Mutating a minibinder against a treble clef zinc finger protein

The starting design was a 64-residue helical minibinder, modelled against a treble clef zinc finger domain-containing protein from a Candidatus Bathyarchaeota archaeon.

Target: MAILLRKNQTRTWNGCSITDTSRRRVGSLADRNPELAKEWHPIKNGDLTPAQVTPGSGKKVWWRCSRGHEWEAMVKSRTRGTGCPYCYRERRQRRN

Starting design: SEADDFVDDVIDRVRQAEPGASRASIRRYARDYLSDLERQKGPNAGGFSAAQFDEMRDMVRARL

The two are predicted to dock like this:
Amino acid sequence: MAILLRKNQTRTWNGCSITDTSRRRVGSLADRNPELAKEWHPIKNGDLTPAQVTPGSGKKVWWRCSRGHEWEAMVKSRTRGTGCPYCYRERRQRRN
Amino acid sequence: SEADDFVDDVIDRVRQAEPGASRASIRRYARDYLSDLERQKGPNAGGFSAAQFDEMRDMVRARL
Repeated sequence: MAILLRKNQTRTWNGCSITDTSRRRVGSLADRNPELAKEWHPIKNGDLTPAQVTPGSGKKVWWRCSRGHEWEAMVKSRTRGTGCPYCYRERRQRRN
Repeated sequence: SEADDFVDDVIDRVRQAEPGASRASIRRYARDYLSDLERQKGPNAGGFSAAQFDEMRDMVRARL
């Protein structure tokens, strides 16, 4: 139903590199997990962006949390729920 | 496996936060982290079943 109304998808997708990029970006971390994309390190990942990886990517990249902590972790591990190890350490220490 | 990769990443994150910690300390910390994650997110946390969380905690023990 709604699929048939998106006829541009078939024409653009088959003949246009923008469509190929858009499809990968539609499935990207930035598209599917915008809350994680906010923690993508602004500098240490060079040219690599959250629009260029999938949530299941095994790439190990740099993150920066809202408190300014920086760490490396696989994209897929972040997607599966891991967070900043320094914030976790602070929370764990307070429970002791 | 996906569980193997997840465990490796958890251990690596603990090591980043606790440089110089003993193997026993890292093991306990990583196992606590997995248990906290399961508790907060429920039995399907990260797409892993309760049995897979048991397996991952065992992997931490085996590796450290």

The binder's first helix lay across the target's Lys76, Ser77 and Arg80, the strand from Glu72 to Met74, and Pro85. Its second helix faced the target's Tyr88, Arg92 and Arg95, and a later loop reached back to Arg80. All structures and outcomes here were computed, and none was tested by experiment. Each mutant was compared with the template, the best design up to that point, beginning with the starting design. Mutations always refer to the binder.

Asp5Glu and Asp9Tyr changed two acids on the first helix. Asp5 had touched the target's Met74 and formed a salt bridge with Lys76, while Asp9 had packed against Ala73, Met74 and Ser77, hydrogen bonding to Ser77 and the Met74 backbone. Predicted binding was far weaker. No reliable pose emerged. A bulky ring may not fit where the small aspartate sat, though the pair left the cause open.

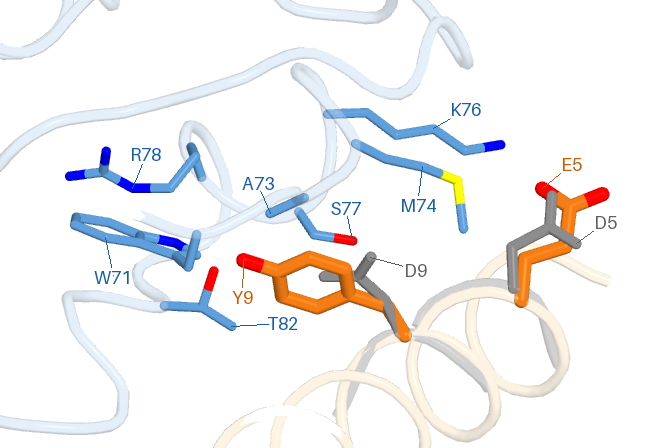
Asp5Glu and Asp9Tyr overlaid on the template's pose near Met74, Lys76 and Ser77, with old side chains gray, new ones orange and target residues blue. Only one of the repeated predictions is pictured each time, with dashes for its possible hydrogen bonds; the text goes by what most predictions agree on, which may be fewer bonds.

Gln16Met was paired with Glu18Asn. Gln16 had hydrogen bonded to the target's Glu72 backbone and, through its own backbone, to Tyr86; Glu18, in the following loop, had rested against Arg89. The mutant ranked far worse. Its placement was uncertain, and methionine's lack of a hydrogen-bonding amide was one possible cause.

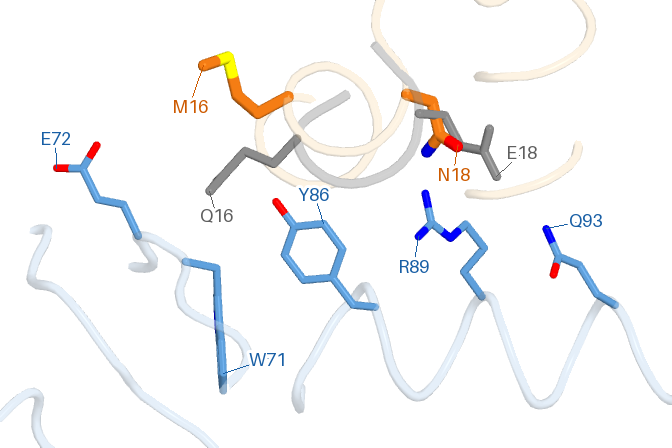
Gln16Met and Glu18Asn overlaid on the template's pose near the target's Glu72, Tyr86 and Arg89.

Phe6Leu and Ala17Tyr came next, both on the first helix. Phe6 had covered the target's Ser77, Arg80 and Thr82, and Ala17 had nestled against Pro85 and Tyr86, its backbone bonded to Arg89. The pair was expected to reduce affinity greatly. The model found no convincing arrangement, perhaps because leucine underfilled one site or tyrosine crowded the other.

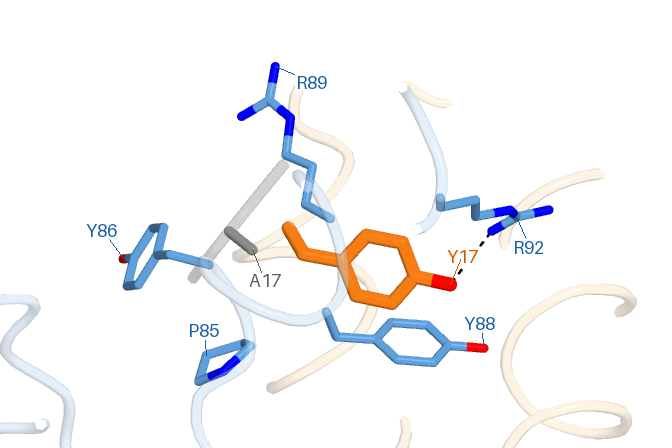
Ala17Tyr near the target's Pro85, Tyr86 and Arg89.

Asp9Met and Asp32Ala replaced the acid bonded to the target's Met74 and Ser77 and a second-helix acid paired with Arg92. Predicted binding fell sharply, leaving no trustworthy pose. Neither new side chain could reproduce those polar interactions, so either loss could have mattered.

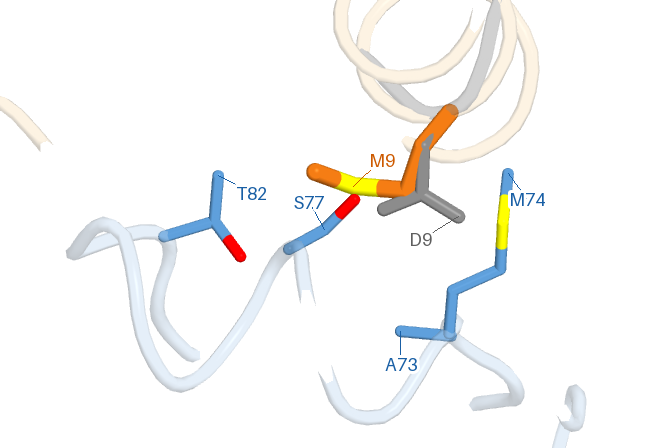
Asp9Met overlaid on the template's pose near the target's Ala73, Met74 and Ser77.

Phe6Thr and Gly46Glu both bordered the target's Arg80, which had met the Phe6 ring and hydrogen bonded to the backbone of loop residue Gly46. This mutant ranked much worse. Both new residues only grazed Arg80, although binder Arg13 gained contact with the target's Trp71, and binder Leu37 with Thr82. Threonine probably left too much surface uncovered, and the loop may have needed glycine's flexibility.

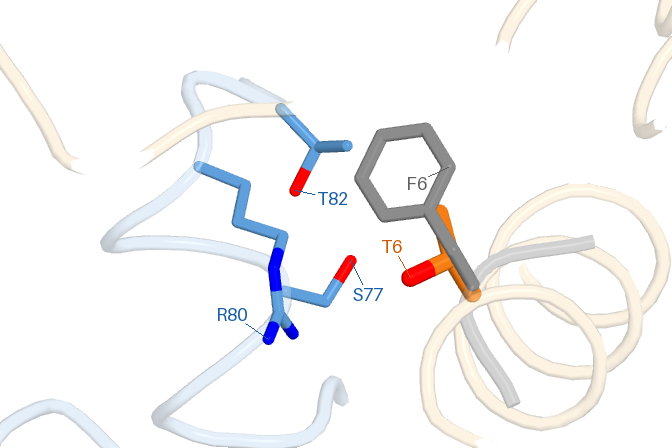
Phe6Thr near the target's Ser77, Arg80 and Thr82.

Glu2Asp and Asp36Asn altered an acid on each helix. Glu2 had formed salt bridges with the target's Lys76 and Arg80; Asp36 had formed one with Arg95, besides packing and hydrogen bonding with Tyr88. Predicted binding was much reduced. With no dependable pose to inspect, shorter reach at position 2 and lost charge at 36 both remained plausible causes.

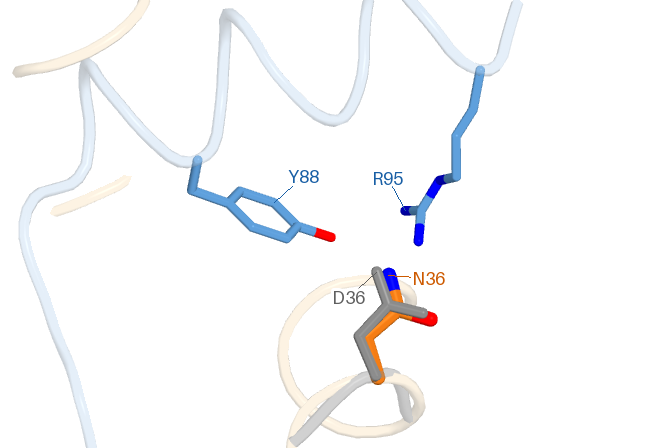
Asp36Asn overlaid on the template's pose near the target's Tyr88 and Arg95.

Glu18Phe put a ring in place of the loop residue touching the target's Arg89, and Asp32Glu lengthened the partner of Arg92. Together they ranked far below the template. The binder could not be placed with confidence, and whether the ring's bulk or the longer acid was responsible stayed unclear.

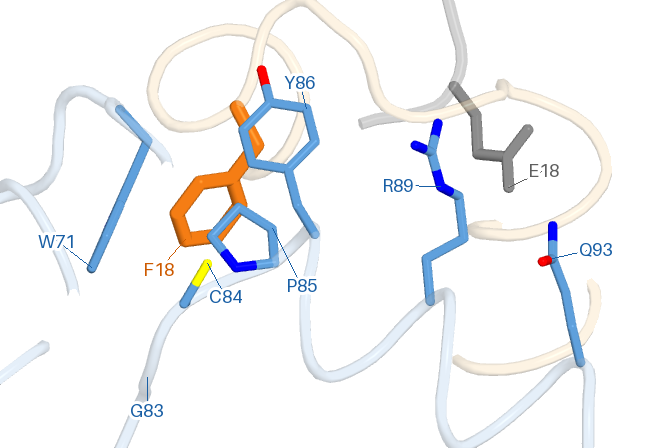
Glu18Phe overlaid on the template's pose near the target's Tyr86, Arg89 and Gln93.

Glu2Gln removed the charge that had engaged the target's Lys76 and Arg80. Predicted binding was essentially unchanged, and the template was retained. Gln2 hydrogen bonded to Arg80, suggesting that a neutral polar group of the same length could stand in for the salt bridges.

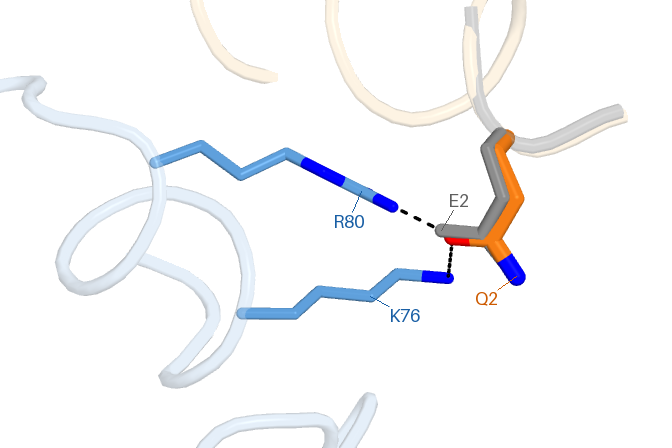
Glu2Gln near the target's Lys76 and Arg80.

Phe48Tyr added a hydroxyl to the loop ring lying against the target's Arg80. It ranked about level with the template and was not adopted. Tyr48 kept the packing, while binder Glu2 lost its salt bridge to Arg80. Either ring seemed able to cover the arginine.

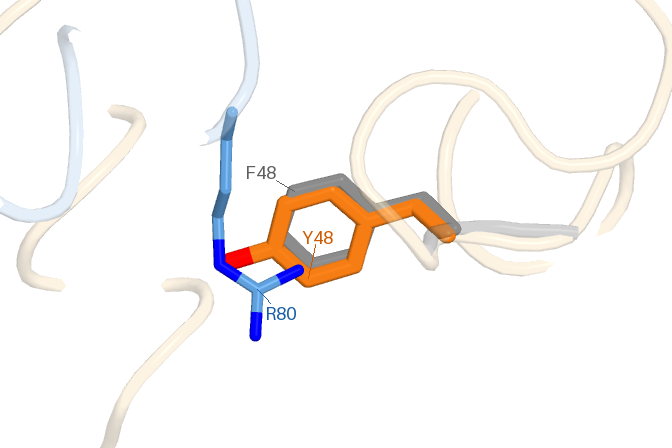
Phe48Tyr beside the target's Arg80.

Tyr33Leu and Phe48Ala replaced two aromatics. Tyr33, on the second helix, had packed against the target's Thr82 and Tyr88 and hydrogen bonded to the Gly83 backbone; Phe48 had covered Arg80. A large drop in affinity was predicted. No credible pose remained, plausibly because so much packing surface went at once.

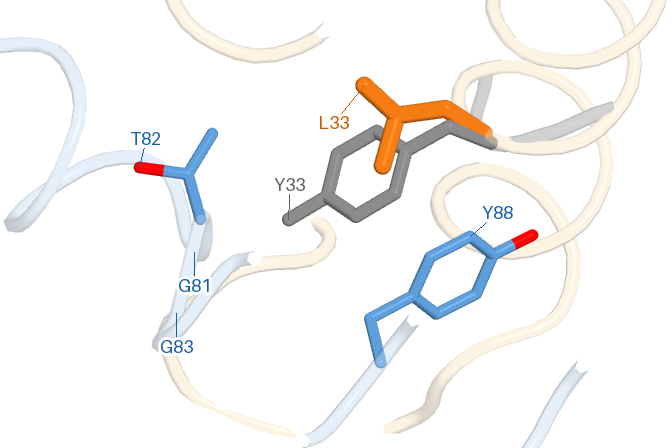
Tyr33Leu overlaid on the template's pose near the target's Thr82, Gly83 and Tyr88.

Asp5Gln neutralized the partner of the target's Lys76, and Arg13Glu reversed the charge of a first-helix residue that had touched Thr82 and Pro85 and hydrogen bonded to Thr82 and the Gly83 backbone. Predicted binding stayed about the same, so the template stood. Gln5 hydrogen bonded to Lys76, and Glu13 packed against Ala73 and Pro85. Binder Tyr29 and Tyr33 gained hydrogen bonds with the target's Pro85 and Tyr88, respectively, which may have offset the losses.

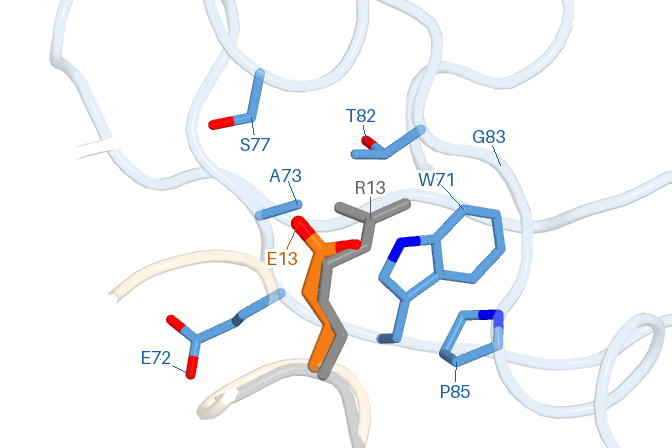
Arg13Glu near the target's Ala73, Thr82 and Pro85.

Phe6Leu and Asp9Tyr were then combined, changing both residues that had packed against the target's Ser77. The mutant ranked far worse and lacked a reliable pose. Every replacement at either position had now fared badly, suggesting a closely fitted patch, though none had been tested alone.

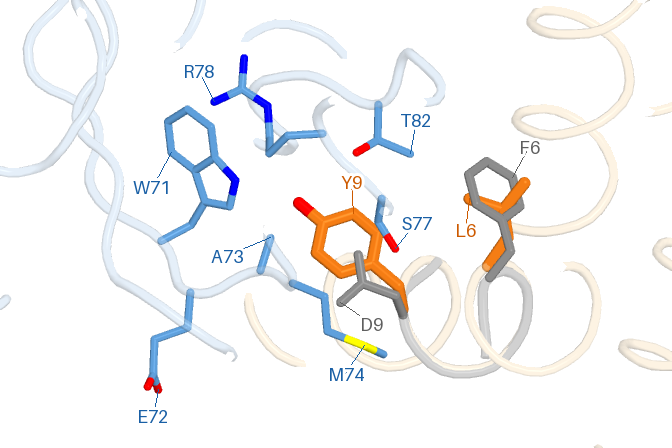
Phe6Leu and Asp9Tyr overlaid on the template's pose near the target's Met74, Ser77 and Thr82.

Asp5Tyr, by itself, replaced the acid lying against the target's Met74 and Lys76. Predicted binding was weaker. Tyr5 touched both residues but made no salt bridge; binder Gln16 gained packing with the target's Glu72, and binder Glu18 lost contact with Arg89. Since Gln5 had been tolerated in a pair, Lys76 seemed to want a polar partner, not necessarily a charged one.

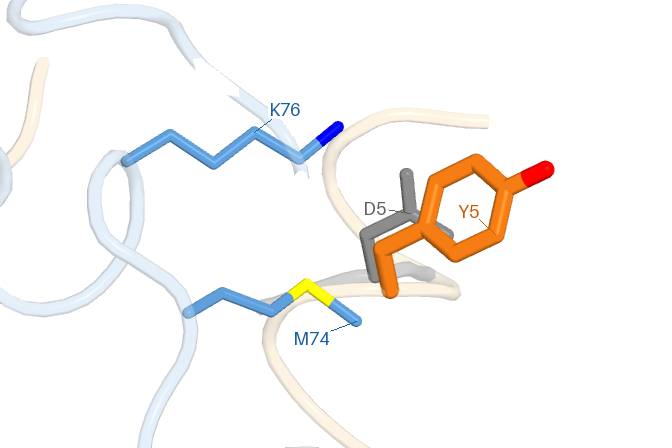
Asp5Tyr near the target's Met74 and Lys76.

Glu18Val put a small branched side chain where glutamate had leaned on the target's Arg89. Predicted binding improved, and this mutant became the template. Val18 touched the same arginine, so the contacts alone did not explain the gain. A compact nonpolar group may suit arginine's hydrocarbon stem, which would fit the poor results of the pairs containing Asn18 and Phe18.

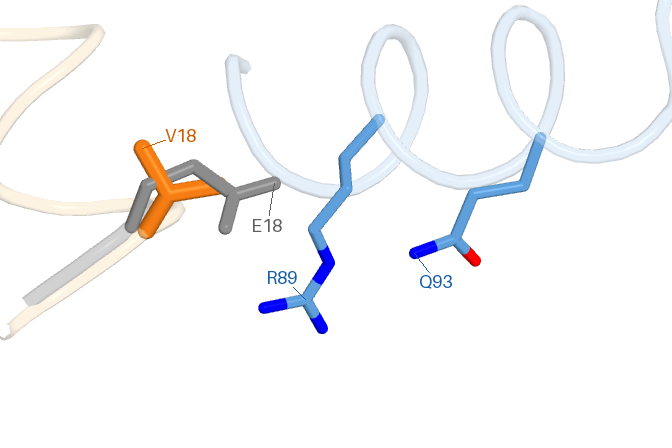
Glu18Val near the target's Arg89 and Gln93.

Arg13Tyr and Leu37Phe added a ring to each helix. In this template, Arg13 had packed against the target's Thr82 and Pro85 and bonded to the backbones of Gly83 and Cys84, while Leu37 had only brushed Arg80 and Gly81. The pair was expected to enhance affinity and was carried forward. Tyr13 kept both backbone bonds and packed along Gly83 to Pro85, and Phe37 covered Arg80, Gly81 and Thr82. Binder Asp9 gained a salt bridge with the target's Lys60 and binder Lys41 reached Gly81, although binder Ala17 and Tyr29 lost packing with Tyr86 and Arg89, respectively. Fuller coverage of the target's glycine-rich loop probably helped, but neither mutation could be credited separately.

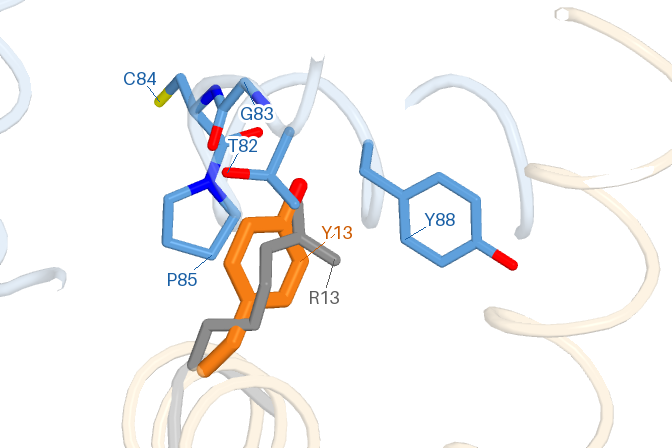
Arg13Tyr near the target's Gly83, Cys84 and Pro85.

Phe37Leu and Lys41His changed two second-helix residues that had met the target's Gly81, with Phe37 also covering Arg80 and Thr82. Predicted binding was far weaker. His41 still touched Gly81, but Leu37 reached only Thr82. Binder Tyr33 gained a bond to the target's Gly83 backbone, and binder Asp5 lost contact with Met74. The result suggested that the ring mattered, though histidine could have shared the blame.

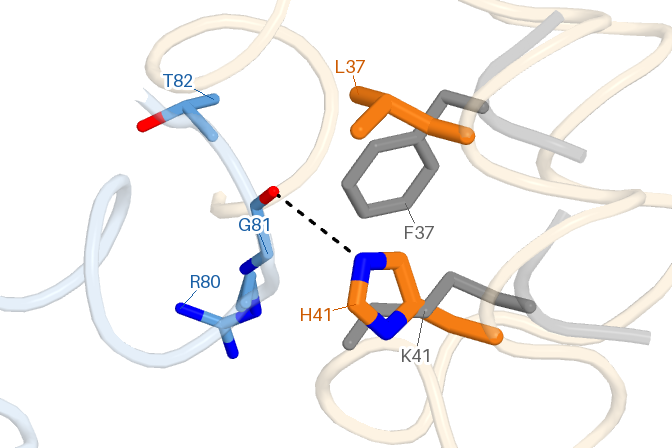
Phe37Leu and Lys41His near the target's Arg80, Gly81 and Thr82.

Glu2Asp, now alone, shortened the acid bridging the target's Lys76 and Arg80. It ranked worse. Both salt bridges survived, but binder Tyr29 lost its packing against the target's Tyr88 and Arg92. The shorter side chain may have shifted the binder to keep its partners; with the earlier tolerance of glutamine, this suggested that length mattered more than charge.

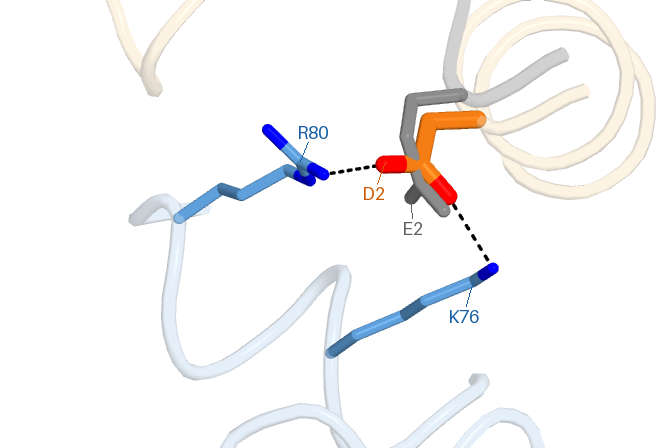
Glu2Asp near the target's Lys76 and Arg80.

Tyr13Gln replaced the ring that had packed along the target's Gly83 to Pro85 and bonded to that backbone, and Gln40Glu charged a second-helix residue that had no consistent target contact. Predicted binding was stronger, making this the template. Gln13 gave up the backbone bonds and packed against Ala73 and Pro85, while Glu40 made only fleeting contact with Arg91. Binder Ala17 regained packing with the target's Tyr86, and binder Lys41 bonded to the Gly81 backbone. Closer seating or added negative charge near a basic surface might explain the gain, but the two were not separated.

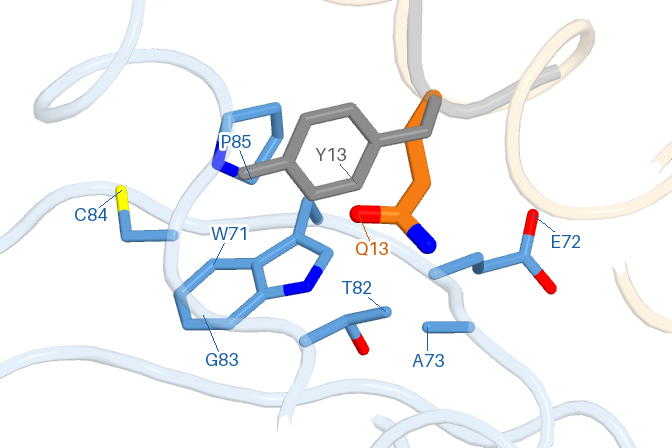
Tyr13Gln near the target's Ala73, Gly83 and Pro85.

That mutant was the best overall, carrying Arg13Gln, Glu18Val, Leu37Phe and Gln40Glu relative to the start. It ranked far better than the starting design, and its interface was predicted with confidence.

Final design: SEADDFVDDVIDQVRQAVPGASRASIRRYARDYLSDFEREKGPNAGGFSAAQFDEMRDMVRARL

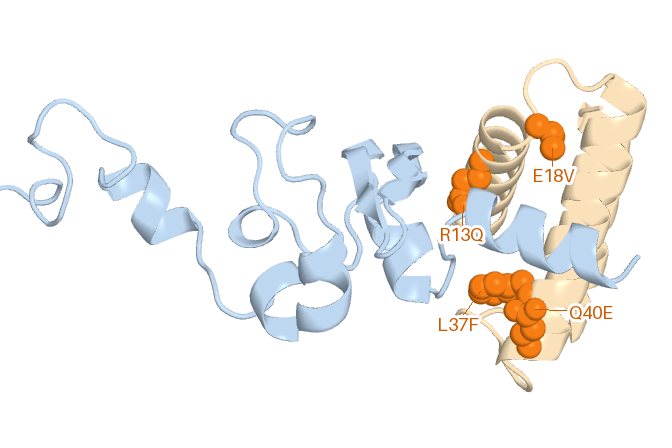
The final complex, with the target pale blue, the binder pale orange and side chains that differ from the start as orange spheres.

The predictions favored a binder that met this basic surface with acids and covered the target's Arg80 to Pro85 stretch closely. On the first helix, the apparent core was Phe6 over the target's Ser77, Arg80 and Thr82, and Asp9 bonded to Ser77, Met74 and Lys60. Acids at binder positions 12, 32 and 36 paired with the target's Lys60, Arg92 and Arg95. Rings at binder positions 29, 33, 37 and 48 covered Tyr88, Thr82, Gly81 and Arg80, with tyrosine as acceptable as phenylalanine at 48. Binder Gln16, Ala17, Lys41 and Gly46 supplied hydrogen bonds involving backbone atoms.

Binder position 2 favored the reach of glutamate or glutamine, position 5 an aspartate or possibly glutamine, and position 18 a compact valine. Position 13 accepted varied side chains that touched the target's Pro85, with glutamine in the best design. The predictions argued directly against aspartate at 2 and tyrosine at 5. On the less certain evidence of paired mutations, they also discouraged shrinking the rings at 6, 33, 37 and 48, adding bulk at 9, 17 or 46, and replacing Gln16, Asp32 or Asp36.